Shaping a minibinder for an SH3 domain-containing protein

The starting design is a helical minibinder of 94 residues that rests mainly its fourth and fifth helices against the strands and loops of an SH3 domain-containing protein from Micromonosporaceae. All structures here are computed, and all binding effects are predicted from them rather than measured.

Target sequence: MLATAGALALSASPAQAAPACPATDSGFLIGASQAGAEGVNTGTLTGTTDGGQYHVTCHYRGRHWVAPTGGSLTYVGDCYWNKEWYLIGGWTGRRNLSCP

Starting design: GAKELIKKAMKLPSREEQIEAVKKALKEGASYSAEEVTKAGEELMREAGKSKEQQRRVLRVVIILVAKLFDKGVLSEDDIESILKKVVAVLNAQ

Co-folded model of the target and the binder:
């Protein structure tokens, strides 16, 4: 009976192939800010662009903190970025990073 | 504990390796409170003394750790601010 085999294939395939976007995504600002500083972005999910079972784009907004060696911890502003998943290759790194 | 994880990661030569070491420990079940990370960061920053290289390594790994604990939902943004302010205060007192 094709319906039995087809039902198992449907239940196993489309919903489990594309993962949900993680609720958080931290990142590190490297090289573009102050020399000697260490930066961090504490990102939260702001939206998802559904590309079906083969692709998803996760949109993040994150506070940008800078902790210089001789200075104070500073909240600079918000960064925005994407993180994508592809069936072939999996999760990307951060893309389209935009910081103040 | 947190101090030993940070010390282990600090010895690695690149940020990428330090990130992977922290991620691996957390994936294997390590978890730390804001207080534990603060204490570890402060102690290691004191041990770094005036060595700019060691100060930067401590700060980098503490930042990596709090970011990954934030990703796990263990720490809030307020926790991260508090931890980093306290660790940086030790650095500035040196």
């Amino acid at each position: 009976m094709l319906a039995t085999a087809g039902a198992l294939a449907l239940s196993a395939s489309p919903a489990q192939a594309a993962p949900a976007c993680p609720a958080t995504d931290s990142g590190f600002l490297i090289g573009a800010s102050q020399a000697g500083a260490e930066g961090v972005n504490t990102g939260t999910l702001t939206g998802t662009t559904d590309g079906g079972q083969y692709h998803v784009t996760c949109h993040y907004r994150g506070r940008h903190w800078v902790a210089p060696t001789g200075g104070s911890l500073t909240y600079v502003g918000d960064c925005y970025w994407n993180k994508e998943w592809y069936l072939i290759g999996g999760w990307t790194g951060r893309r389209n990073l935009s910081c103040p | 504990g947190a101090k030993e994880l940070i010390k282990k990661a600090m010895k690695l030569p690149s940020r990428e390796e330090q990130i992977e070491a922290v991620k691996k420990a957390l994936k294997e079940g390590a978890s730390y409170s804001a207080e534990e990370v603060t204490k570890a960061g402060e102690e290691l920053m004191r041990e770094a003394g005036k060595s700019k290289e060691q100060q930067r390594r401590v700060l980098r790994v503490v930042i990596i750790l709090v970011a990954k604990l934030f990703d796990k939902g263990v720490l809030s943004e307020d926790d991260i601010e508090s931890i980093l302010k306290k660790v940086v205060a030790v650095l500035n007192a040196q």

On binder helix 4, I63, I64 and A67 gather around target F28, while R56 and R60 join R15 from helix 2 in salt bridges to target E38. Helix 5 runs from target T42 and R63, past W65, to the loop carrying L73. Each candidate is made from the best design so far, called the template.

The first candidate combines D71R, E81N and N92R, and is predicted to grip the target far more loosely than the template. Binder D71 hydrogen-bonds to target S26, E81 lies against target W65, and N92 bonds to the target G71 backbone. Long, positive arginines may suit these polar sites poorly, but no reliable pose shows what happens.

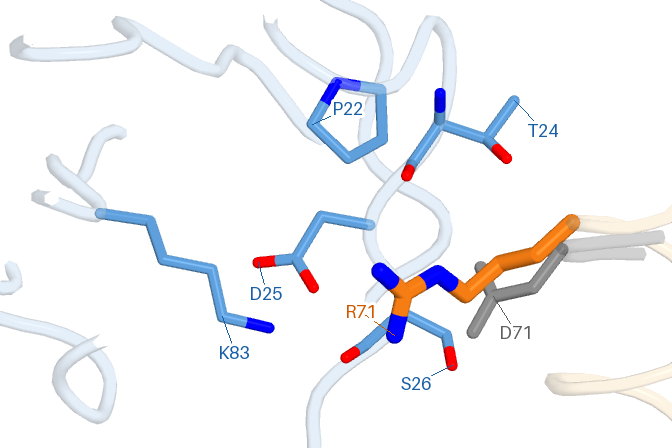
D71R laid onto the template's pose, with the old side chain gray, the new one orange, and target residues including T24 and S26 blue. Only one of the repeated predictions is pictured each time, with dashes for its possible hydrogen bonds; some don't hold up in repeat predictions, and the text doesn't count them.

The R56S, I64Y and N92Q candidate should bind less tightly than the template. Its placement is uncertain, though serine cannot keep the salt bridge from binder R56 to target E38. The other substitutions alter residues touching target F28 and G71, so the cause may be shared.

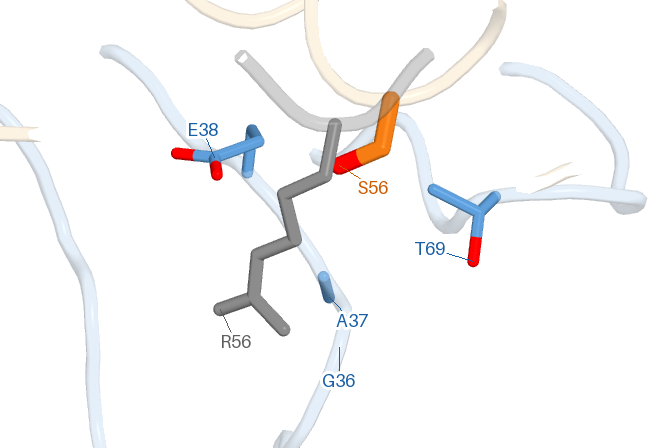
R56S with target G36, E38 and T69.

Think of I63F with E77N as a predicted upgrade to binding. The binder's new ring gives up target F28, keeps E38 and V40, and adds G39 and A67. Glycine has no side chain, so target G39 plausibly leaves room for a flat ring against the strand. Binder N77 loses the glutamate's salt bridge to target R63 but hydrogen-bonds to the backbone of target T42 as well as its side chain. Neither substitution is tested alone, and both enter the template.

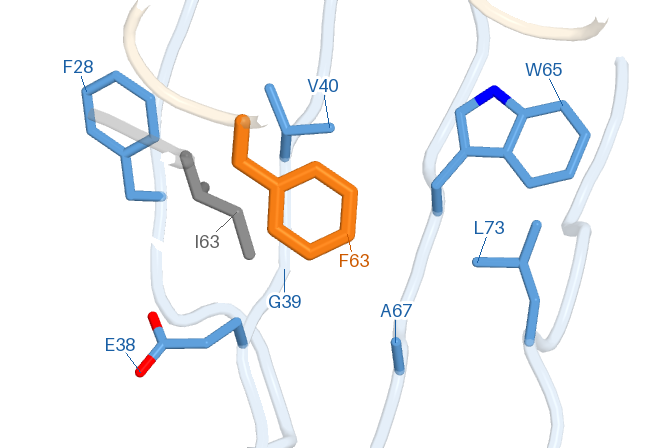
I63F with target F28, E38, G39, V40 and A67.

With A67G and F70E, predicted affinity falls steeply. In the template, binder A67 touches target F28, and F70 covers target T24, T42 and G43. No dependable pose emerges, but glycine tends to loosen a helix, and glutamate replaces a broad packing surface with a charge.

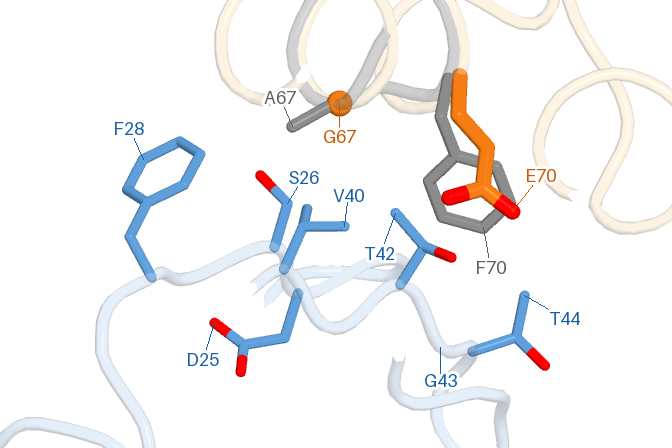
F70E and A67G laid onto the template's pose, with target F28, T42 and G43.

The model says R15L, F63Y and N77G greatly weaken the interface. Leucine cannot form the salt bridge to target E38, glycine has no amide to offer target T42, and tyrosine adds a hydroxyl to the ring over target G39. With the pose unresolved, these possible costs cannot be separated.

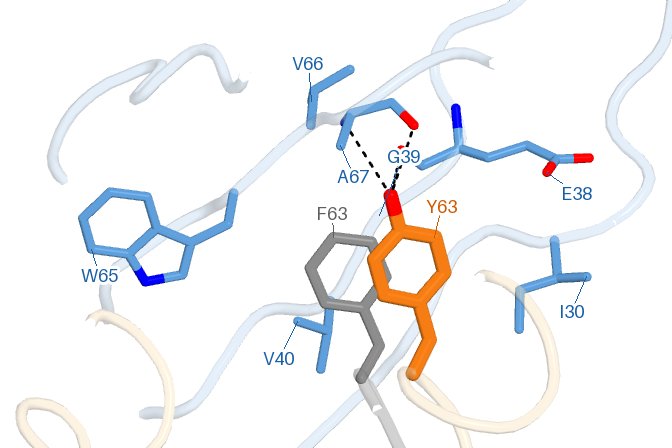
F63Y with target E38, G39, V40 and A67.

Under L59P and D78Y, the interface is expected to become much weaker. Binder L59 only grazes target E38 and A67, but proline may distort helix 4, which carries much of the interface. Tyrosine also removes the charge that pairs binder D78 with target R63. The new arrangement is uncertain.

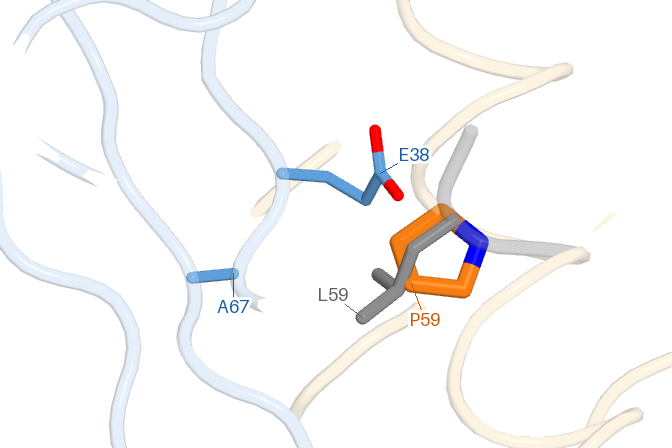
L59P laid onto the template's pose, with target E38 and A67.

Once K52I, R60Q and D71N are made, the binder is predicted to hold the target far more loosely. Binder K52 hardly reaches target T69, whereas R60 pairs with target E38 and D71 hydrogen-bonds to target T24 and S26. Neutralizing the latter two seems the likelier cost, though there is no trustworthy pose to confirm it.

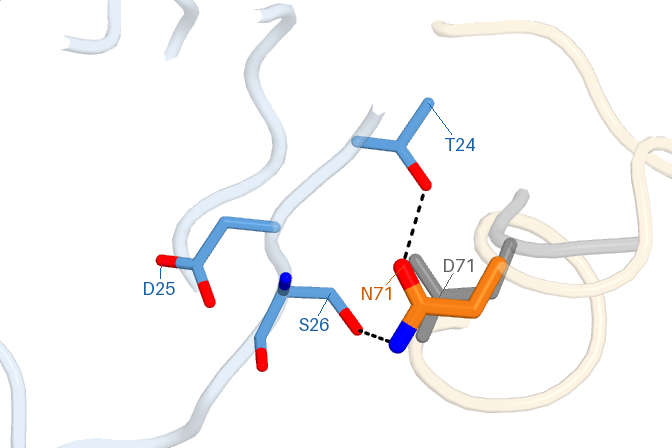
D71N with target T24, D25 and S26.

The V88D candidate should, by prediction, bind more tightly than the template. Valine on binder helix 5 simply rests against target L73, while aspartate keeps that contact and adds a hydrogen bond to the L73 backbone. Binder F63 now reaches target L73 too, and N92 bonds to target S72. Loops often leave backbone groups available, which may explain why a polar residue succeeds beside a leucine. D88 joins the template.

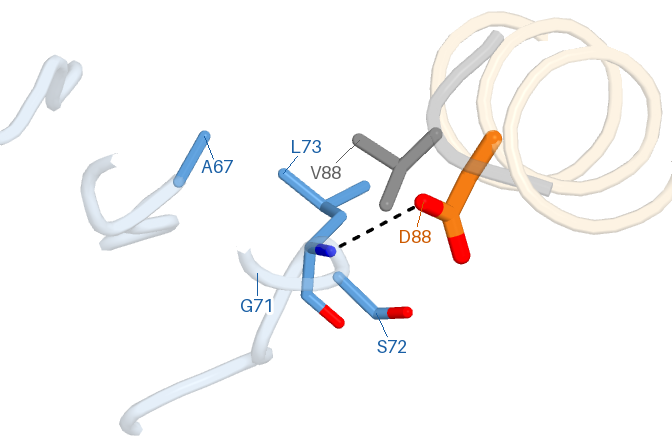
V88D with target G71, S72 and L73.

Think of D88M as a downgrade in modelled binding. Methionine touches target A67 instead of L73, losing the backbone hydrogen bond, and the contacts just gained by binder F63 and N92 disappear. This suggests that anchoring the loop matters more here than hydrophobic bulk.

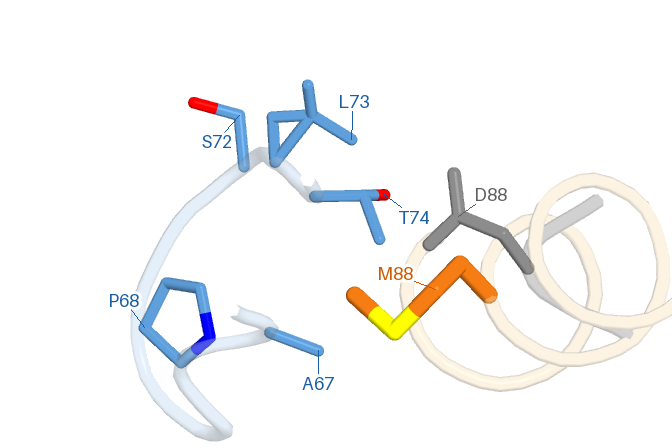
D88M with target A67, S72 and L73.

With L59Y, F70Q and L84E, affinity is expected to drop sharply. Binder L59 only brushes target A67, but F70 covers the target strand at T42 and G43, and L84 leans on target W65. Making those two packing residues polar is a plausible cause, although the candidate cannot be placed reliably.

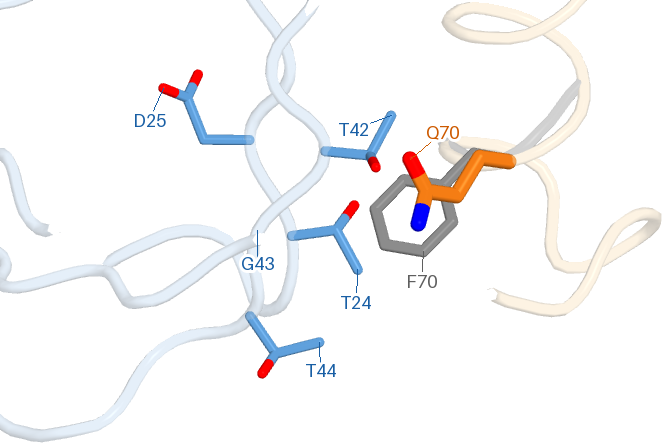
F70Q laid onto the template's pose, with target T24, T42 and G43.

The model says D71H, N77Q and D88M weaken the interface severely. Binder H71 loses the hydrogen bonds to target T24 and S26, and M88 again loses the bond to the target L73 backbone. Binder Q77 keeps the target T42 backbone bond but trades the side-chain bond for one to target R63. That new bond apparently cannot offset the losses along both helices.

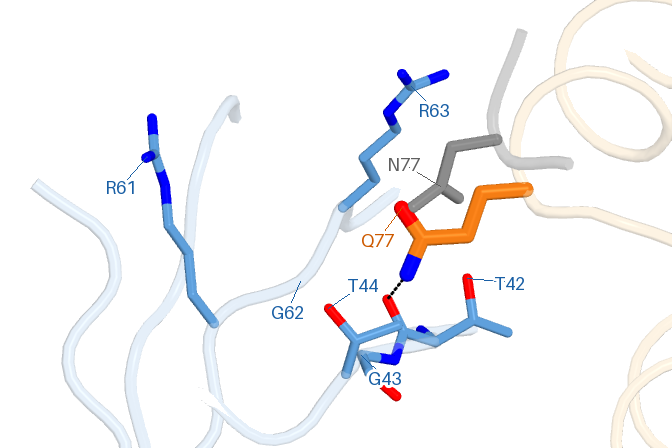
N77Q with target T42, G43 and R63.

Under R15H, the computed interface becomes weaker. Histidine on binder helix 2 touches target I30, but the salt bridge to target E38 is gone. Histidine is shorter than arginine and mostly neutral, so this lone substitution suggests that reach and positive charge count here, even with other arginines near target E38.

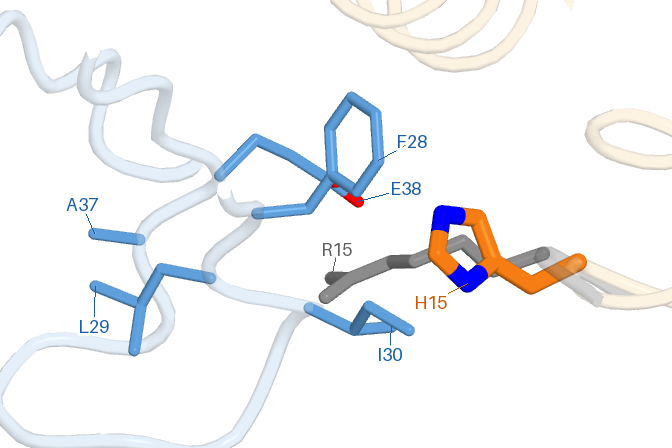
R15H with target F28, I30 and E38.

Once F63Y and N77D are made, the predicted grip is far looser. Binder Y63 stays over target E38, G39 and V40 but loses A67 and L73. Binder D77 still bonds to the side chain of target T42, but no longer to its backbone, perhaps because aspartate lacks asparagine's hydrogen-bond donor. Both changes are small in shape, and either could carry the penalty.

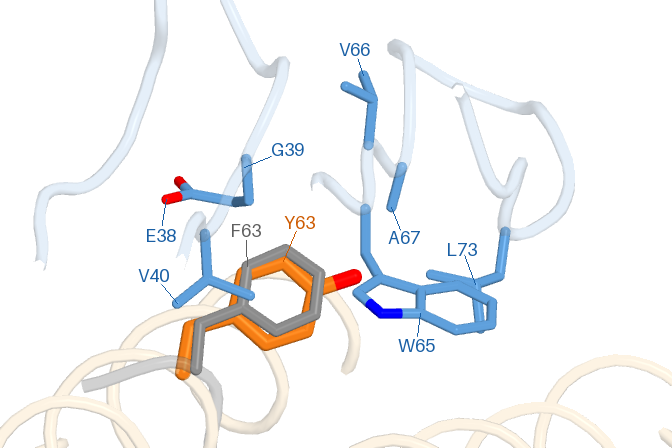
F63Y with target G39, V40, A67 and L73.

The A67N, D71Q and N92S candidate is expected to bind much less tightly. Asparagine may crowd the spot where binder A67 meets target F28. The other substitutions change the reach of side chains that hydrogen-bond to target T24, S26 and S72. Without a settled pose, these remain inferences.

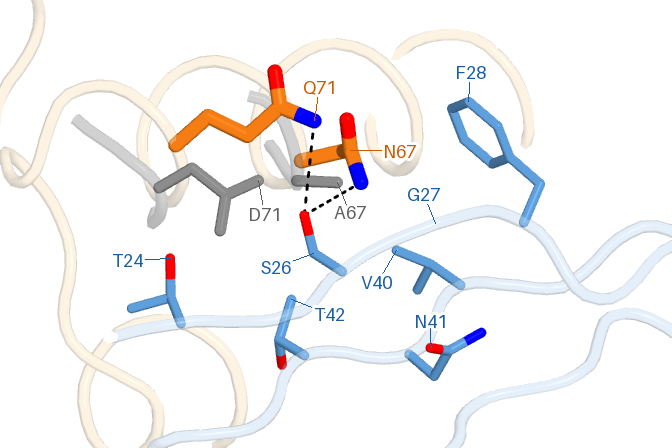
A67N and D71Q with target T24, S26 and F28.

Think of N77A as a large predicted downgrade. Alanine still touches target R63 but makes no hydrogen bond to either the backbone or the side chain of target T42. Because the substitution comes alone, it is good evidence that the amide at binder position 77 anchors helix 5.

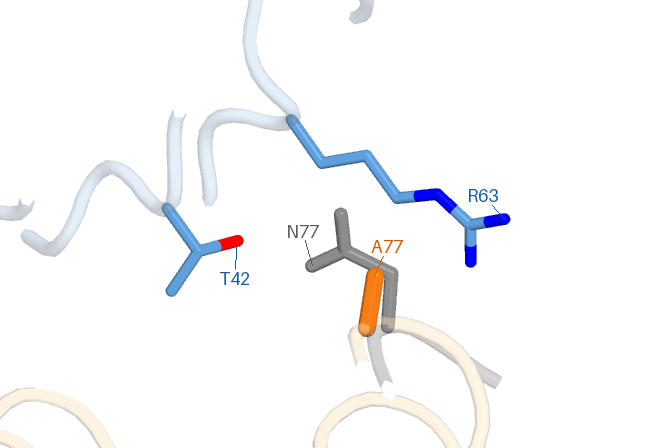
N77A with target T42 and R63.

With A67M, D71Y and I80V, computed affinity decreases greatly. Helix 4 gains bulk where short binder residues meet target F28, T24 and S26, while binder I80, which lies against target T42, is trimmed. Crowding and lost hydrogen bonds are reasonable guesses, but the model offers no firm pose.

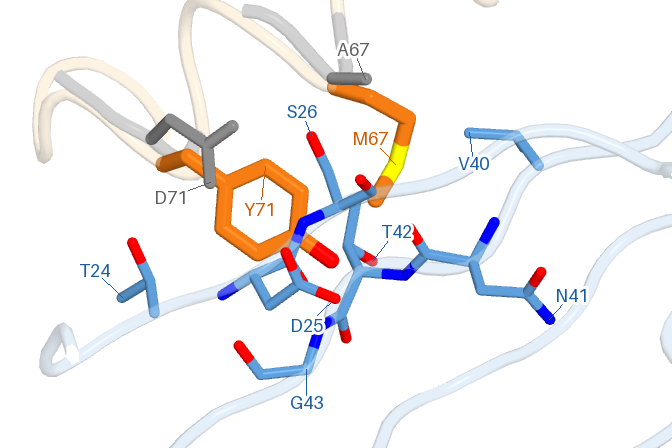
D71Y and A67M laid onto the template's pose, with target T24, S26 and V40.

The model says R56Q, F70I and K85R greatly weaken the interface. Glutamine gives up the salt bridge to target E38, and branched isoleucine may cover target T42 and G43 less well than a flat ring. Binder K85 has only glancing contact with target W65 and L73. The candidate's own contacts are too uncertain to assign blame.

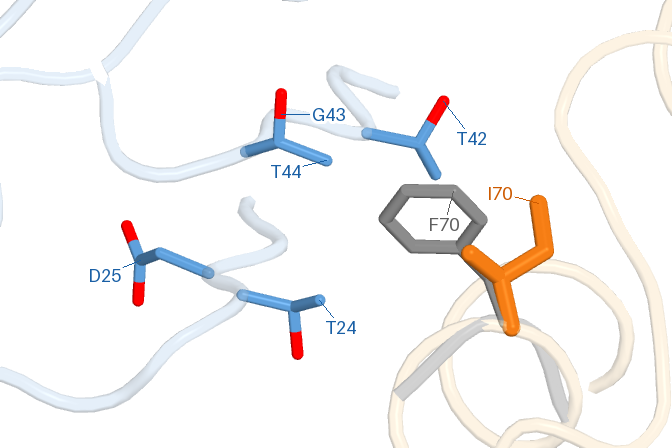
F70I laid onto the template's pose, with target T24, T42 and G43.

Under A21E, L59F and E81D, the interface is predicted to become stronger. Where leucine only skims target A67, binder F59 settles against both A67 and L73 of the target. Binder D81 keeps the salt bridge to target R63 and the packing with W65, and adds packing with R63 and a hydrogen bond to W65. Binder E21, on helix 2, makes no lasting target contact. The gain cannot be assigned to one substitution, and all three are carried forward.

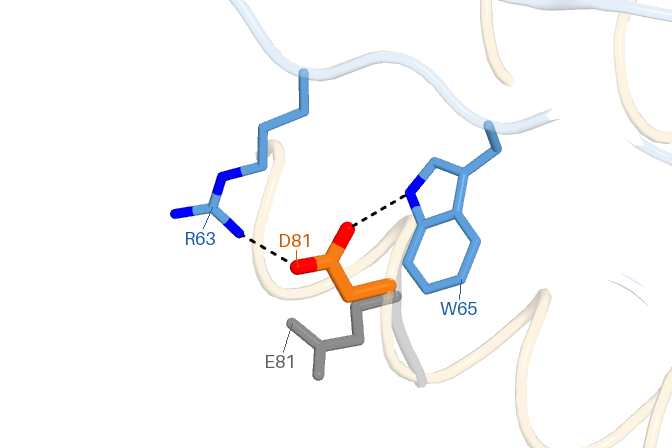
E81D with target R63 and W65.

This candidate is the best overall. It carries A21E, L59F, I63F, E77N, E81D and V88D, and is predicted to bind far better than the starting design, with a confidently modelled interface.

Final design: GAKELIKKAMKLPSREEQIEEVKKALKEGASYSAEEVTKAGEELMREAGKSKEQQRRVFRVVFILVAKLFDKGVLSNDDIDSILKKVDAVLNAQ

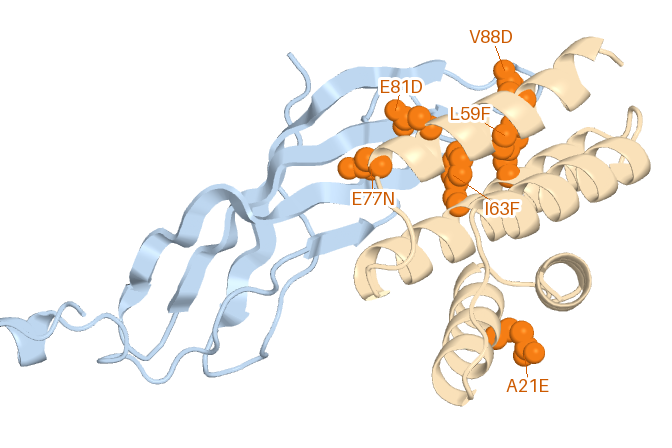
The final complex, with the target pale blue, the binder pale orange, and side chains that differ from the start as orange spheres.

For this target, the predictions favor a nonpolar center held by short polar side chains. On binder helix 4, they favor phenylalanines at 59 and 63 against the target surface spanning G39, A67 and L73, another at 70 over target T42 and G43, and a small alanine at 67 beside target F28. On helix 5, L84 supplies packing against target W65.

Around that center, they favor binder N77 for target T42, D88 for the target L73 backbone, D71 for target T24 and S26, aspartates at 78 and 81 for target R63, and arginines at 15, 56 and 60 for target E38. The evidence is clearest for binder R15, N77 and D88, whose positions are tested alone; the rest comes from combined substitutions. The predictions argue against removing these charges and hydrogen bonds, making the packing residues polar, or putting proline or glycine into helix 4.